Side-chain swaps in a minibinder against a Paenibacillus PAS fold-4 protein

The target was a PAS fold-4 domain-containing protein from Paenibacillus.

Target sequence: MTEIISAHQATQNLSRGFAIIDPEGVVQAVNPVLIQQTVDLGLSPVWSSIGFNMLERLKEGPYPKFSPPHTFRQLFRHFRSVLRGCAPFFAMEFTIDTPSRRSLVLELSPFIHPFSSQVEGLLLTLTDITFYKALENSLRTALGEVRTLRGLLPICAVCKKIKDEANHWTLIEEYLIRHTHAEFTHDICPDCIRTLYPEYSSILDAPDKTSDTD

Starting binder sequence: SKMTNEEKYKELQRLTREAEKAKKEGDSKETYRLAIKAFAIQDYLSAAGYLTPQESADYVAILYPLWASRNQ

Structure prediction before any mutation:
């Protein structure tokens, strides 16, 4: 029991793949998570193999296809930049759809000599963030279902109807009821009373009556 | 310094044969070294569409045990 629980905990704590890469771009060490991730991504096992010169392979295409489409070219540029000491680190997200949709973060961190500031190697890490992306997408969908009025609303300059997303011209009250939690009552404002019913305009100037008449 | 895909394919065949020979001779370090070079070329040619999916799978099946010998 305890040994099984401890191995399970260690597997969950080691969900991040690692490779140690020397200044020439050669893989010097990998962990089992990275080896499995290479398989899961549909990549040749060579990408997680000790002795593989990753920098040389990255120099020229063609590359395995990932999303977004320039993933490997961007990786080469920053791999070289971090190795030369021109950047302090690099991180990128990418997605692969086969055999199942996965979202990952790749990170490059230098090992820097404390006195010369020369880069002595790289730590490459690969983290599966598929669960967090699914949560983020669910949150984005839920926020999109919250009804709010934002941005420019196309309104008719004459009749003041609003053009909805189905290209139908709709009364502003109907639009607001559908797109917000608003409810309406109707009254006539004092300016319109004075204009349309001038004989009643004196009521607007009369003192307010407080008596209840049933 | 650019090799054509045909030249790379010949190099893949050569490295694969040499890796298999090194394995039969019991030289695990040389087997692994050659297998890694062959694997890198196979990866390139597969991405280039020069190998059919079956040819790619065939070379992976040959090279994977040779690559794994380092862990023995």
């Amino acid at each position: 029991m305890t040994e099984i629980i401890s191995a399970h905990q260690a597997t969950q704590n080691l969900s991040r793949g690692f490779a140690i890469i020397d200044p020439e771009g050669v893989v010097q060490a990998v962990n089992p998570v990275l080896i499995q991730q290479t398989v899961d991504l549909g990549l040749s096992p060579v990408w997680s193999s000790i002795g593989f010169n990753m920098l040389e392979r990255l120099k020229e295409g063609p590359y395995p296809k990932f999303s977004p489409p320039h993933t490997f070219r961007q990786l080469f540029r920053h791999f070289r930049s971090v190795l030369r000491g021109c950047a302090p680190f690099f991180a990128m997200e990418f997605t692969i759809d086969t055999p199942s949709r996965r979202s990952l973060v790749l990170e490059l961190s230098p090992f820097i000599h404390p006195f010369s500031s020369q880069v002595e190697g790289l730590l490459l890490t690969l983290t599966d963030i598929t669960f967090y992306k699914a949560l983020e997408n669910s949150l984005r969908t839920a926020l999109g279902e919250v009804r709010t009025l934002r941005g420019l609303l196309p309104i008719c300059a004459v009749c003041k109807k609003i053009k909805d997303e189905a290209n139908h011209w709709t009364l502003i009250e109907e639009y607001l009821i559908r797109h917000t939690h608003a409810e309406f009552t109707h009254d006539i404002c004092p300016d319109c009373i004075r204009t349309l019913y001038p004989e009643y305009s004196s009521i607007l100037d009369a003192p307010d009556k407080t008596s209840d008449t049933d | 310094s650019k090799m054509t895909n045909e030249e790379k394919y010949k190099e893949l065949q050569r490295l694969t044969r040499e890796a298999e020979k090194a394995k039969k001779e019991g030289d695990s370090k040389e087997t692994y070294r050659l297998a890694i070079k062959a694997f890198a070329i196979q990866d390139y040619l597969s991405a280039a569409g020069y190998l059919t999916p079956q040819e790619s799978a065939d070379y992976v099946a040959i090279l994977y045990p040779l690559w794994a010998s380092r862990n023995q």

All structures and changes in binding described here were computed, and none was measured.

1. The first mutant combined Asp43→Ala and Arg70→Asp, and its predicted affinity was much lower than that of the starting design. Asp43, in the binder's second helix, had formed a salt bridge with target Arg57, hydrogen-bonded to target Trp47 and rested against target Ser44. Arg70, in the third helix, had only grazed target Ile50. The mutant could not be placed reliably on the target. Alanine offers neither a charge nor a side-chain hydrogen bond, making position 43 the likelier cause, although the swaps were not separated. The starting design remained the incumbent, the best design so far.

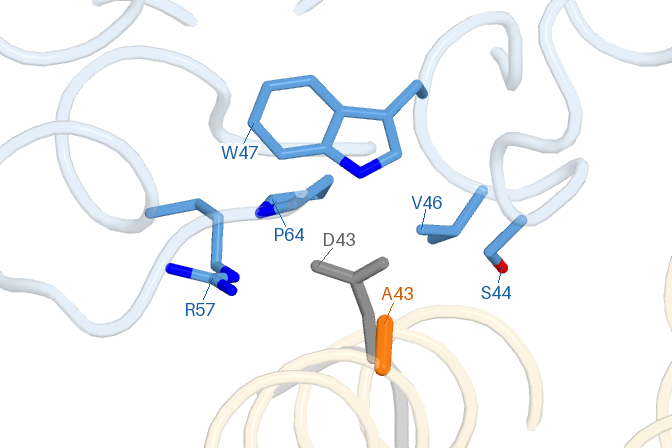
Asp43→Ala laid onto the incumbent's pose near target Ser44, Trp47 and Arg57, with the old side chain in gray, the new one in orange and target residues in blue. In every panel, a dashed line is a polar contact in that particular model; the text counts only contacts that most of the models share.

2. Asp43→Gln together with Ala48→Asn also lowered predicted affinity sharply. Glutamine can form hydrogen bonds, but it is longer than aspartate and has no charge to pair with target Arg57. Binder Ala48 had lain against target Pro62, where asparagine would add bulk and polarity. No dependable binding mode emerged, and either swap could have been responsible. The incumbent was kept.

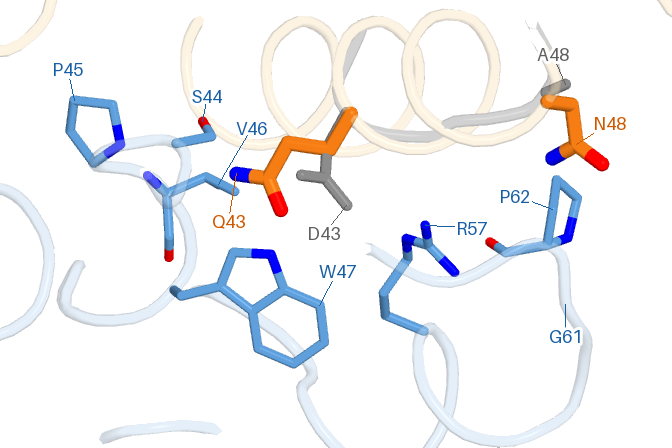
Asp43→Gln and Ala48→Asn laid onto the incumbent's pose, with target Trp47, Arg57 and Pro62 among the residues drawn.

3. With Phe39→Leu, predicted affinity was much higher. In the binder's second helix, Phe39 had covered Pro45 and Val46, two nonpolar residues in a helical stretch of the target. Leucine kept only the Val46 contact, while Val60 of the binder now met Pro45. Binder Trp67 traded its hydrogen bond to target Ser49 for one to the backbone of target Ile50, and also packed against that residue. The smaller, more flexible side chain may have let the surrounding binder surface settle more closely onto the target. This mutant became the incumbent.

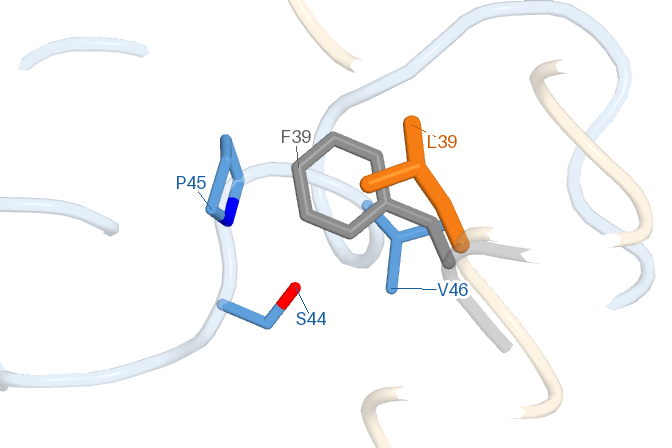
Phe39→Leu beside target Ser44, Pro45 and Val46.

4. Asp43→Phe left predicted affinity far below the incumbent's. The aspartate had sat against target Ser44, Val46 and Trp47, hydrogen-bonding to Trp47 and pairing with Arg57. A phenyl ring is much bulkier and can reproduce neither polar interaction, and the model found no convincing complex. As a lone swap, it showed that a change at position 43 was enough to disrupt the predicted interface. It was discarded.

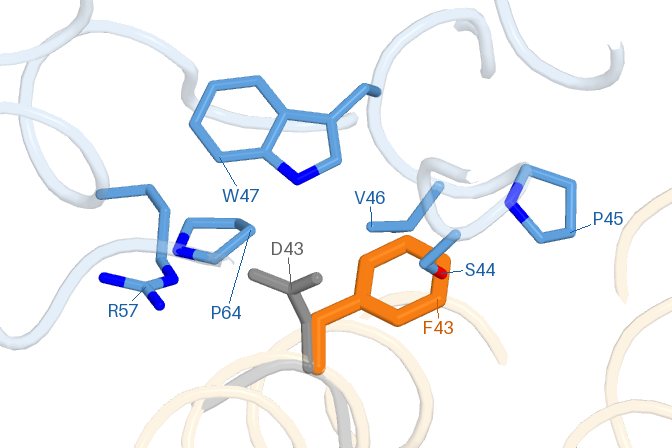
Asp43→Phe laid onto the incumbent's pose among target residues including Ser44, Val46, Trp47 and Arg57.

5. For Leu39→Glu, predicted affinity was again much lower. Leucine had made a nonpolar contact with target Val46, whereas the glutamate mutant had no well-defined position on the target. Burying a carboxylate against valine would strip away its water without supplying a compensating partner, which plausibly accounted for the loss. Leu39 was retained.

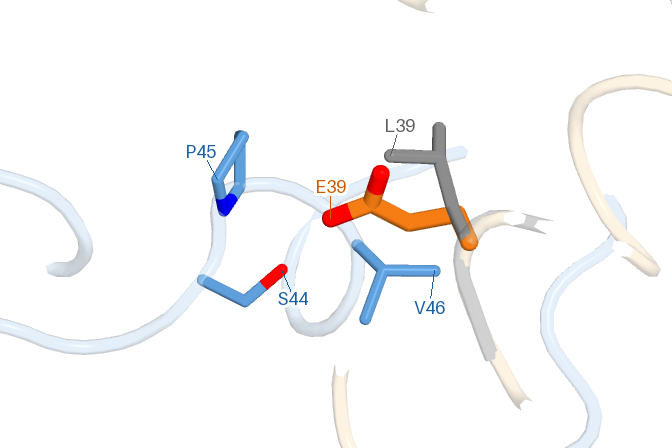
Leu39→Glu laid onto the incumbent's pose next to target Ser44, Pro45 and Val46.

6. The swap Ile36→Pro produced a large drop in predicted affinity. Binder Ile36 had packed against target Val46 and Phe52, and no trustworthy arrangement of the two chains was obtained with proline. Proline lacks the backbone NH needed for helical hydrogen bonding, so it may have distorted the second helix, which carried most of the interface, as well as shrinking the nonpolar contact. The incumbent was unchanged.

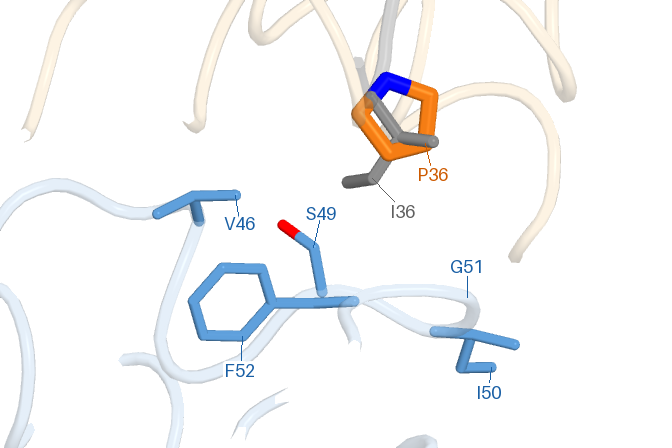
Ile36→Pro with target Val46, Ser49, Ile50, Gly51 and Phe52.

7. Predicted affinity was far lower with Leu39→Tyr. In place of leucine's contact with target Val46, the mutant gave only an uncertain placement. Tyrosine restored an aromatic ring like that of the original phenylalanine and added a hydroxyl group. Taken together, the four residues examined at binder position 39 suggested a snug nonpolar site that suited leucine, accepted phenylalanine less well and tolerated polar groups poorly. Leucine stayed.

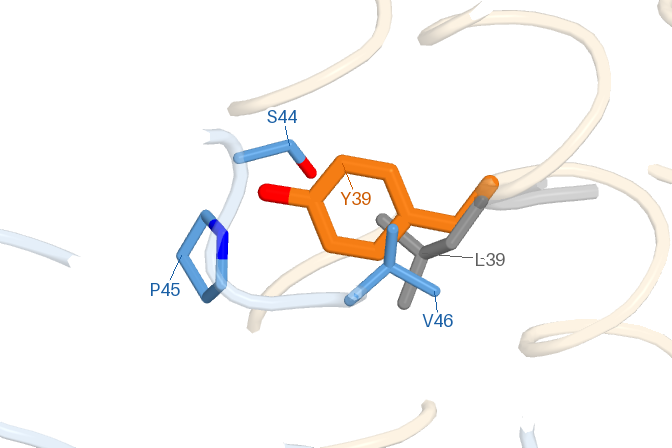
Leu39→Tyr beside target Ser44, Pro45 and Val46.

8. Lys8→Asn and Tyr44→His, made together, gave lower predicted affinity. In the incumbent, Lys8 of the first helix formed a salt bridge with target Glu60, and Tyr44 of the second helix lay across target Arg57, Glu60, Gly61 and Pro62. Asn8 made no persistent contact, and the smaller His44 only brushed Arg57, Gly61 and Pro62. Both swaps thus thinned the interface where a target helix ran into a loop, but their shares of the loss could not be assigned. Neither was carried forward.

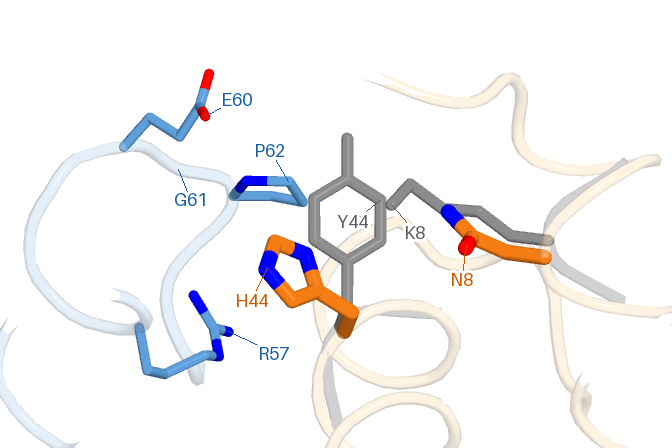
Tyr44→His and Lys8→Asn with target Arg57, Glu60, Gly61 and Pro62.

9. The pairing of Tyr32→Phe with Asp43→Trp had much lower predicted affinity. Binder Tyr32 had packed against target Ile50 and hydrogen-bonded to the loop backbone at Ile50 and Gly51, and phenylalanine lacks the hydroxyl suited to such bonds. Tryptophan replaced the partner of target Arg57 with a large, uncharged ring system. The complex was not modelled with any confidence. Because an aromatic residue at position 43 had already had this effect alone, the mutant said little about Tyr32. The incumbent stood.

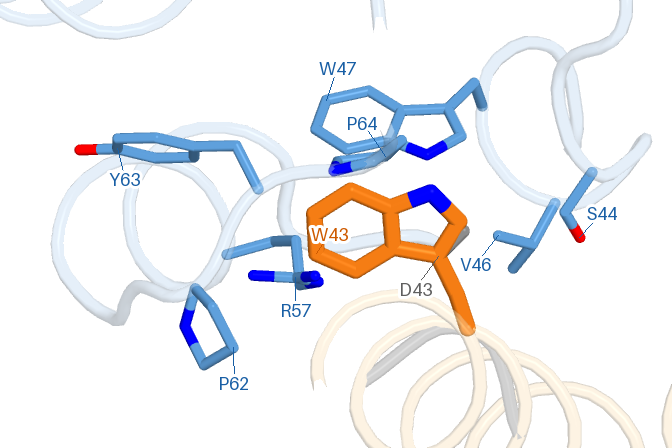
Asp43→Trp laid onto the incumbent's pose, with target Ser44, Trp47, Arg57 and Pro62 among the residues drawn.

10. Ala47→Val lowered predicted affinity by a wide margin. Near the end of the binder's second helix, valine touched the same target loop residues as alanine had: Pro62, Tyr63 and Pro64. Elsewhere, binder Asp43 stopped packing against target Trp47, while binder Trp67 lost its hydrogen bond and packing with target Ile50 and reached target Pro45. Valine branches close to the backbone and may have fitted awkwardly against the loop, shifting the binder, but the local contacts did not explain so large a loss. The swap was dropped.

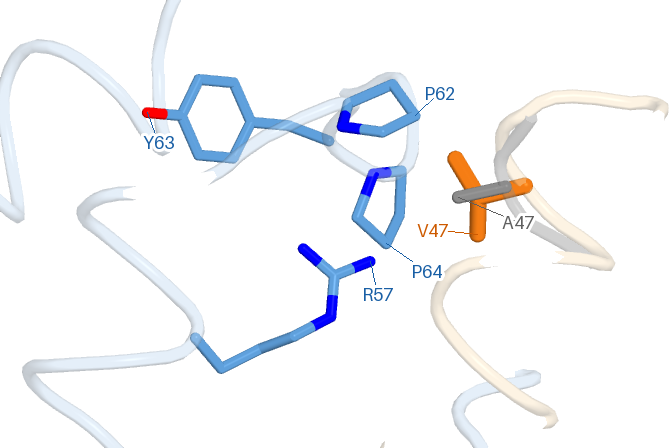
Ala47→Val facing target Arg57, Pro62, Tyr63 and Pro64.

11. Predicted affinity was higher after Ile36→Val. The binder side chain, shorter by one carbon, stayed on target Phe52 but exchanged target Val46 for Ser49. Binder Trp67 gained a contact with target Pro45 and now hydrogen-bonded to Ser49 instead of packing against it. Binder Ala47 lost touch with target Pro64, as did binder Val60 with target Pro45. The contact changes were mixed, but valine may have allowed a closer fit while preserving nonpolar character and, unlike proline, a regular helical backbone. The mutant replaced the incumbent.

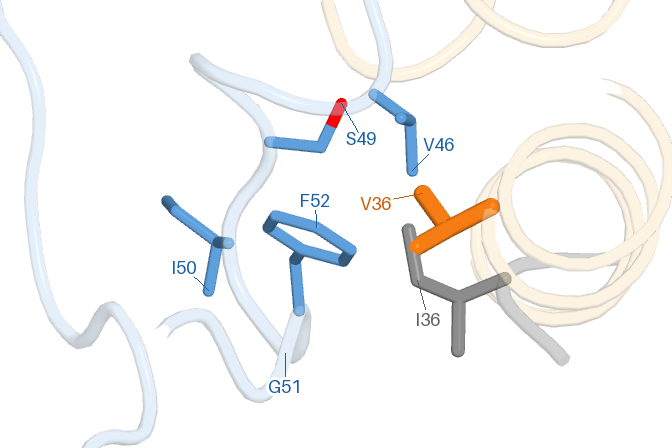
Ile36→Val with target Val46, Ser49, Ile50, Gly51 and Phe52.

12. Combining Ser28→Asn with Ala47→Asn raised predicted affinity. Binder position 28 had no lasting target contact with either side chain. Asn47 kept alanine's contacts with target Pro62 and Tyr63 and extended to Pro64, while binder Asp43 ceased to pack against target Trp47. Asparagine branches farther from the backbone than valine and is polar, so it may have reached along the loop more comfortably. Valine had touched the same three residues, however, so reach alone was no explanation, and neither swap was tested by itself. Both passed into the new incumbent.

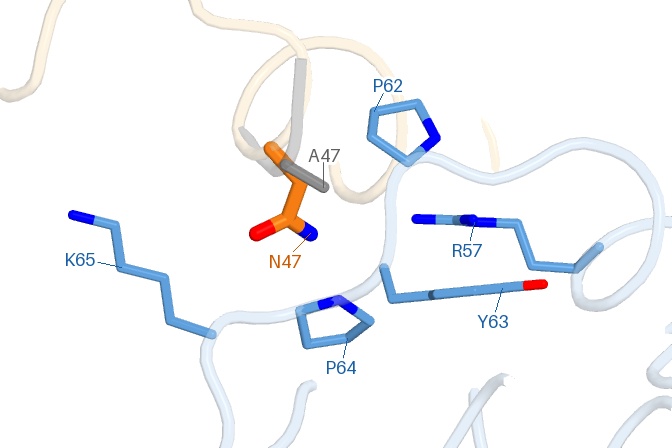
Ala47→Asn facing target Arg57, Pro62, Tyr63, Pro64 and Lys65.

13. A mutant carrying Lys8→Asn and Ala40→Met had far lower predicted affinity. Binder position 8 again lost its salt bridge to target Glu60. Met40 contacted target Phe52 as alanine had, but binder Val36 lost its own contact with Phe52, and binder Tyr44 came away from target Glu60 and Gly61. The long methionine may have propped the second helix away from the target, though the missing salt bridge could also have contributed. The incumbent was retained.

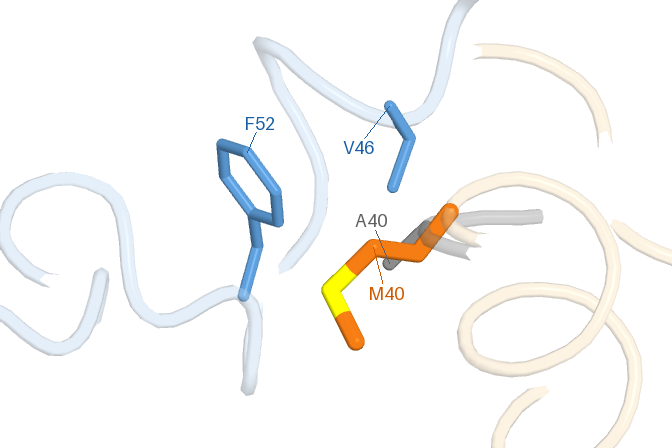
Ala40→Met near target Val46 and Phe52.

14. Ala68→Glu left predicted affinity essentially unchanged. Neither residue at this position in the binder's third helix made a stable contact with the target. The added charge presumably remained exposed to solvent, where it had little effect on the interface. The incumbent kept Ala68.

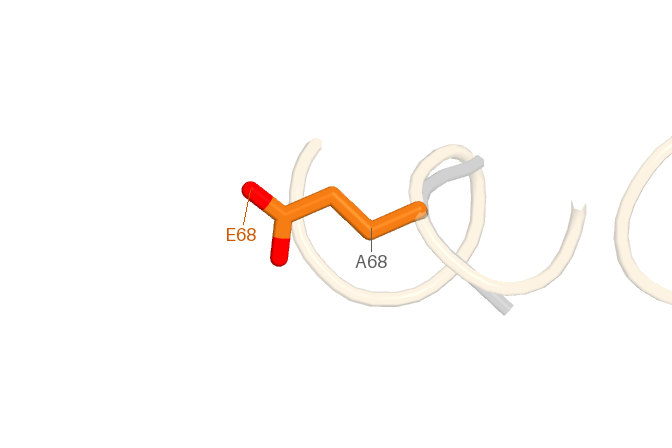
Ala68→Glu, with no target residue close enough to be drawn.

15. With Val36→Ile and Tyr64→Ser, predicted affinity was much lower. Binder Ile36 touched target Ser49 and Phe52, just as valine had. In the third helix, Tyr64 had packed against target Pro45, and the small serine no longer engaged the target. Binder Trp67 also left target Ile35 and packed against Ser49. Aromatic rings stack well on proline, so removing one was plausibly costly, but isoleucine had already compared unfavorably with valine and both swaps may have mattered. Neither was adopted.

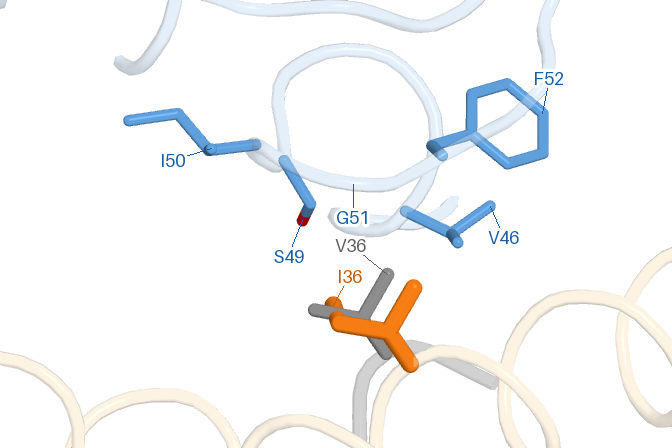
Val36→Ile with target Val46, Ser49, Ile50, Gly51 and Phe52.

The best design overall was mutant 12, which carried Ser28→Asn, Ile36→Val, Phe39→Leu and Ala47→Asn. Its interface was modelled with confidence, and its predicted affinity was much higher than that of the starting design.

Final binder sequence: SKMTNEEKYKELQRLTREAEKAKKEGDNKETYRLAVKALAIQDYLSNAGYLTPQESADYVAILYPLWASRNQ

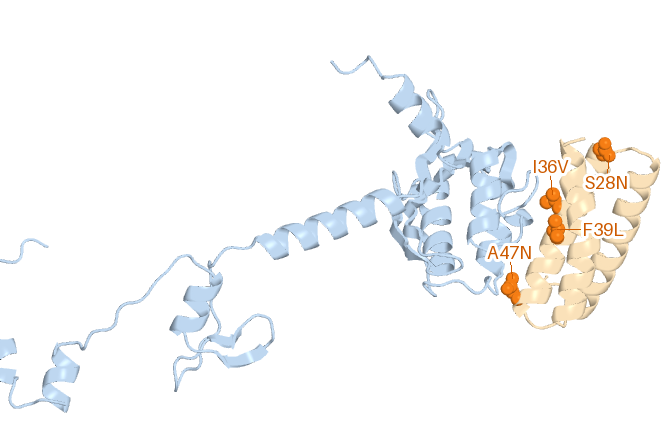
The whole final complex, with the target in pale blue, the binder in pale orange and the side chains that differ from the start as orange spheres.

For this target, the predictions favored a binder whose second helix presented a charged anchor beside compact nonpolar side chains. The anchor was Asp43, paired with target Arg57 and hydrogen-bonded to target Trp47, and every mutant that replaced it lost a reliable binding mode. Leucine was preferred at binder position 39, against target Val46, and valine at position 36, against target Ser49 and Phe52. Small alanines remained at positions 40 and 48, facing target Phe52 and Pro62. Asn47 lay along the target loop from Pro62 to Pro64, although its benefit was seen only together with Asn28.

Around this core, the favored design kept binder Tyr32 on the backbone of target Ile50, binder Tyr44 across target Arg57, Glu60, Gly61 and Pro62, and binder Lys8 paired with target Glu60. From the third helix, Tyr64 and Trp67 covered target Pro45, with Trp67 also touching target Ile35 and hydrogen-bonding to target Ser49. These residues were either never varied or varied only in pairs, so their individual worth was less certain. The predictions argued most directly against phenylalanine at binder position 43, charged or aromatic residues at 39, proline at 36 and valine at 47. More tentatively, they discouraged enlarging Ala40, shrinking Tyr44 or Tyr64, and removing the charge at Lys8.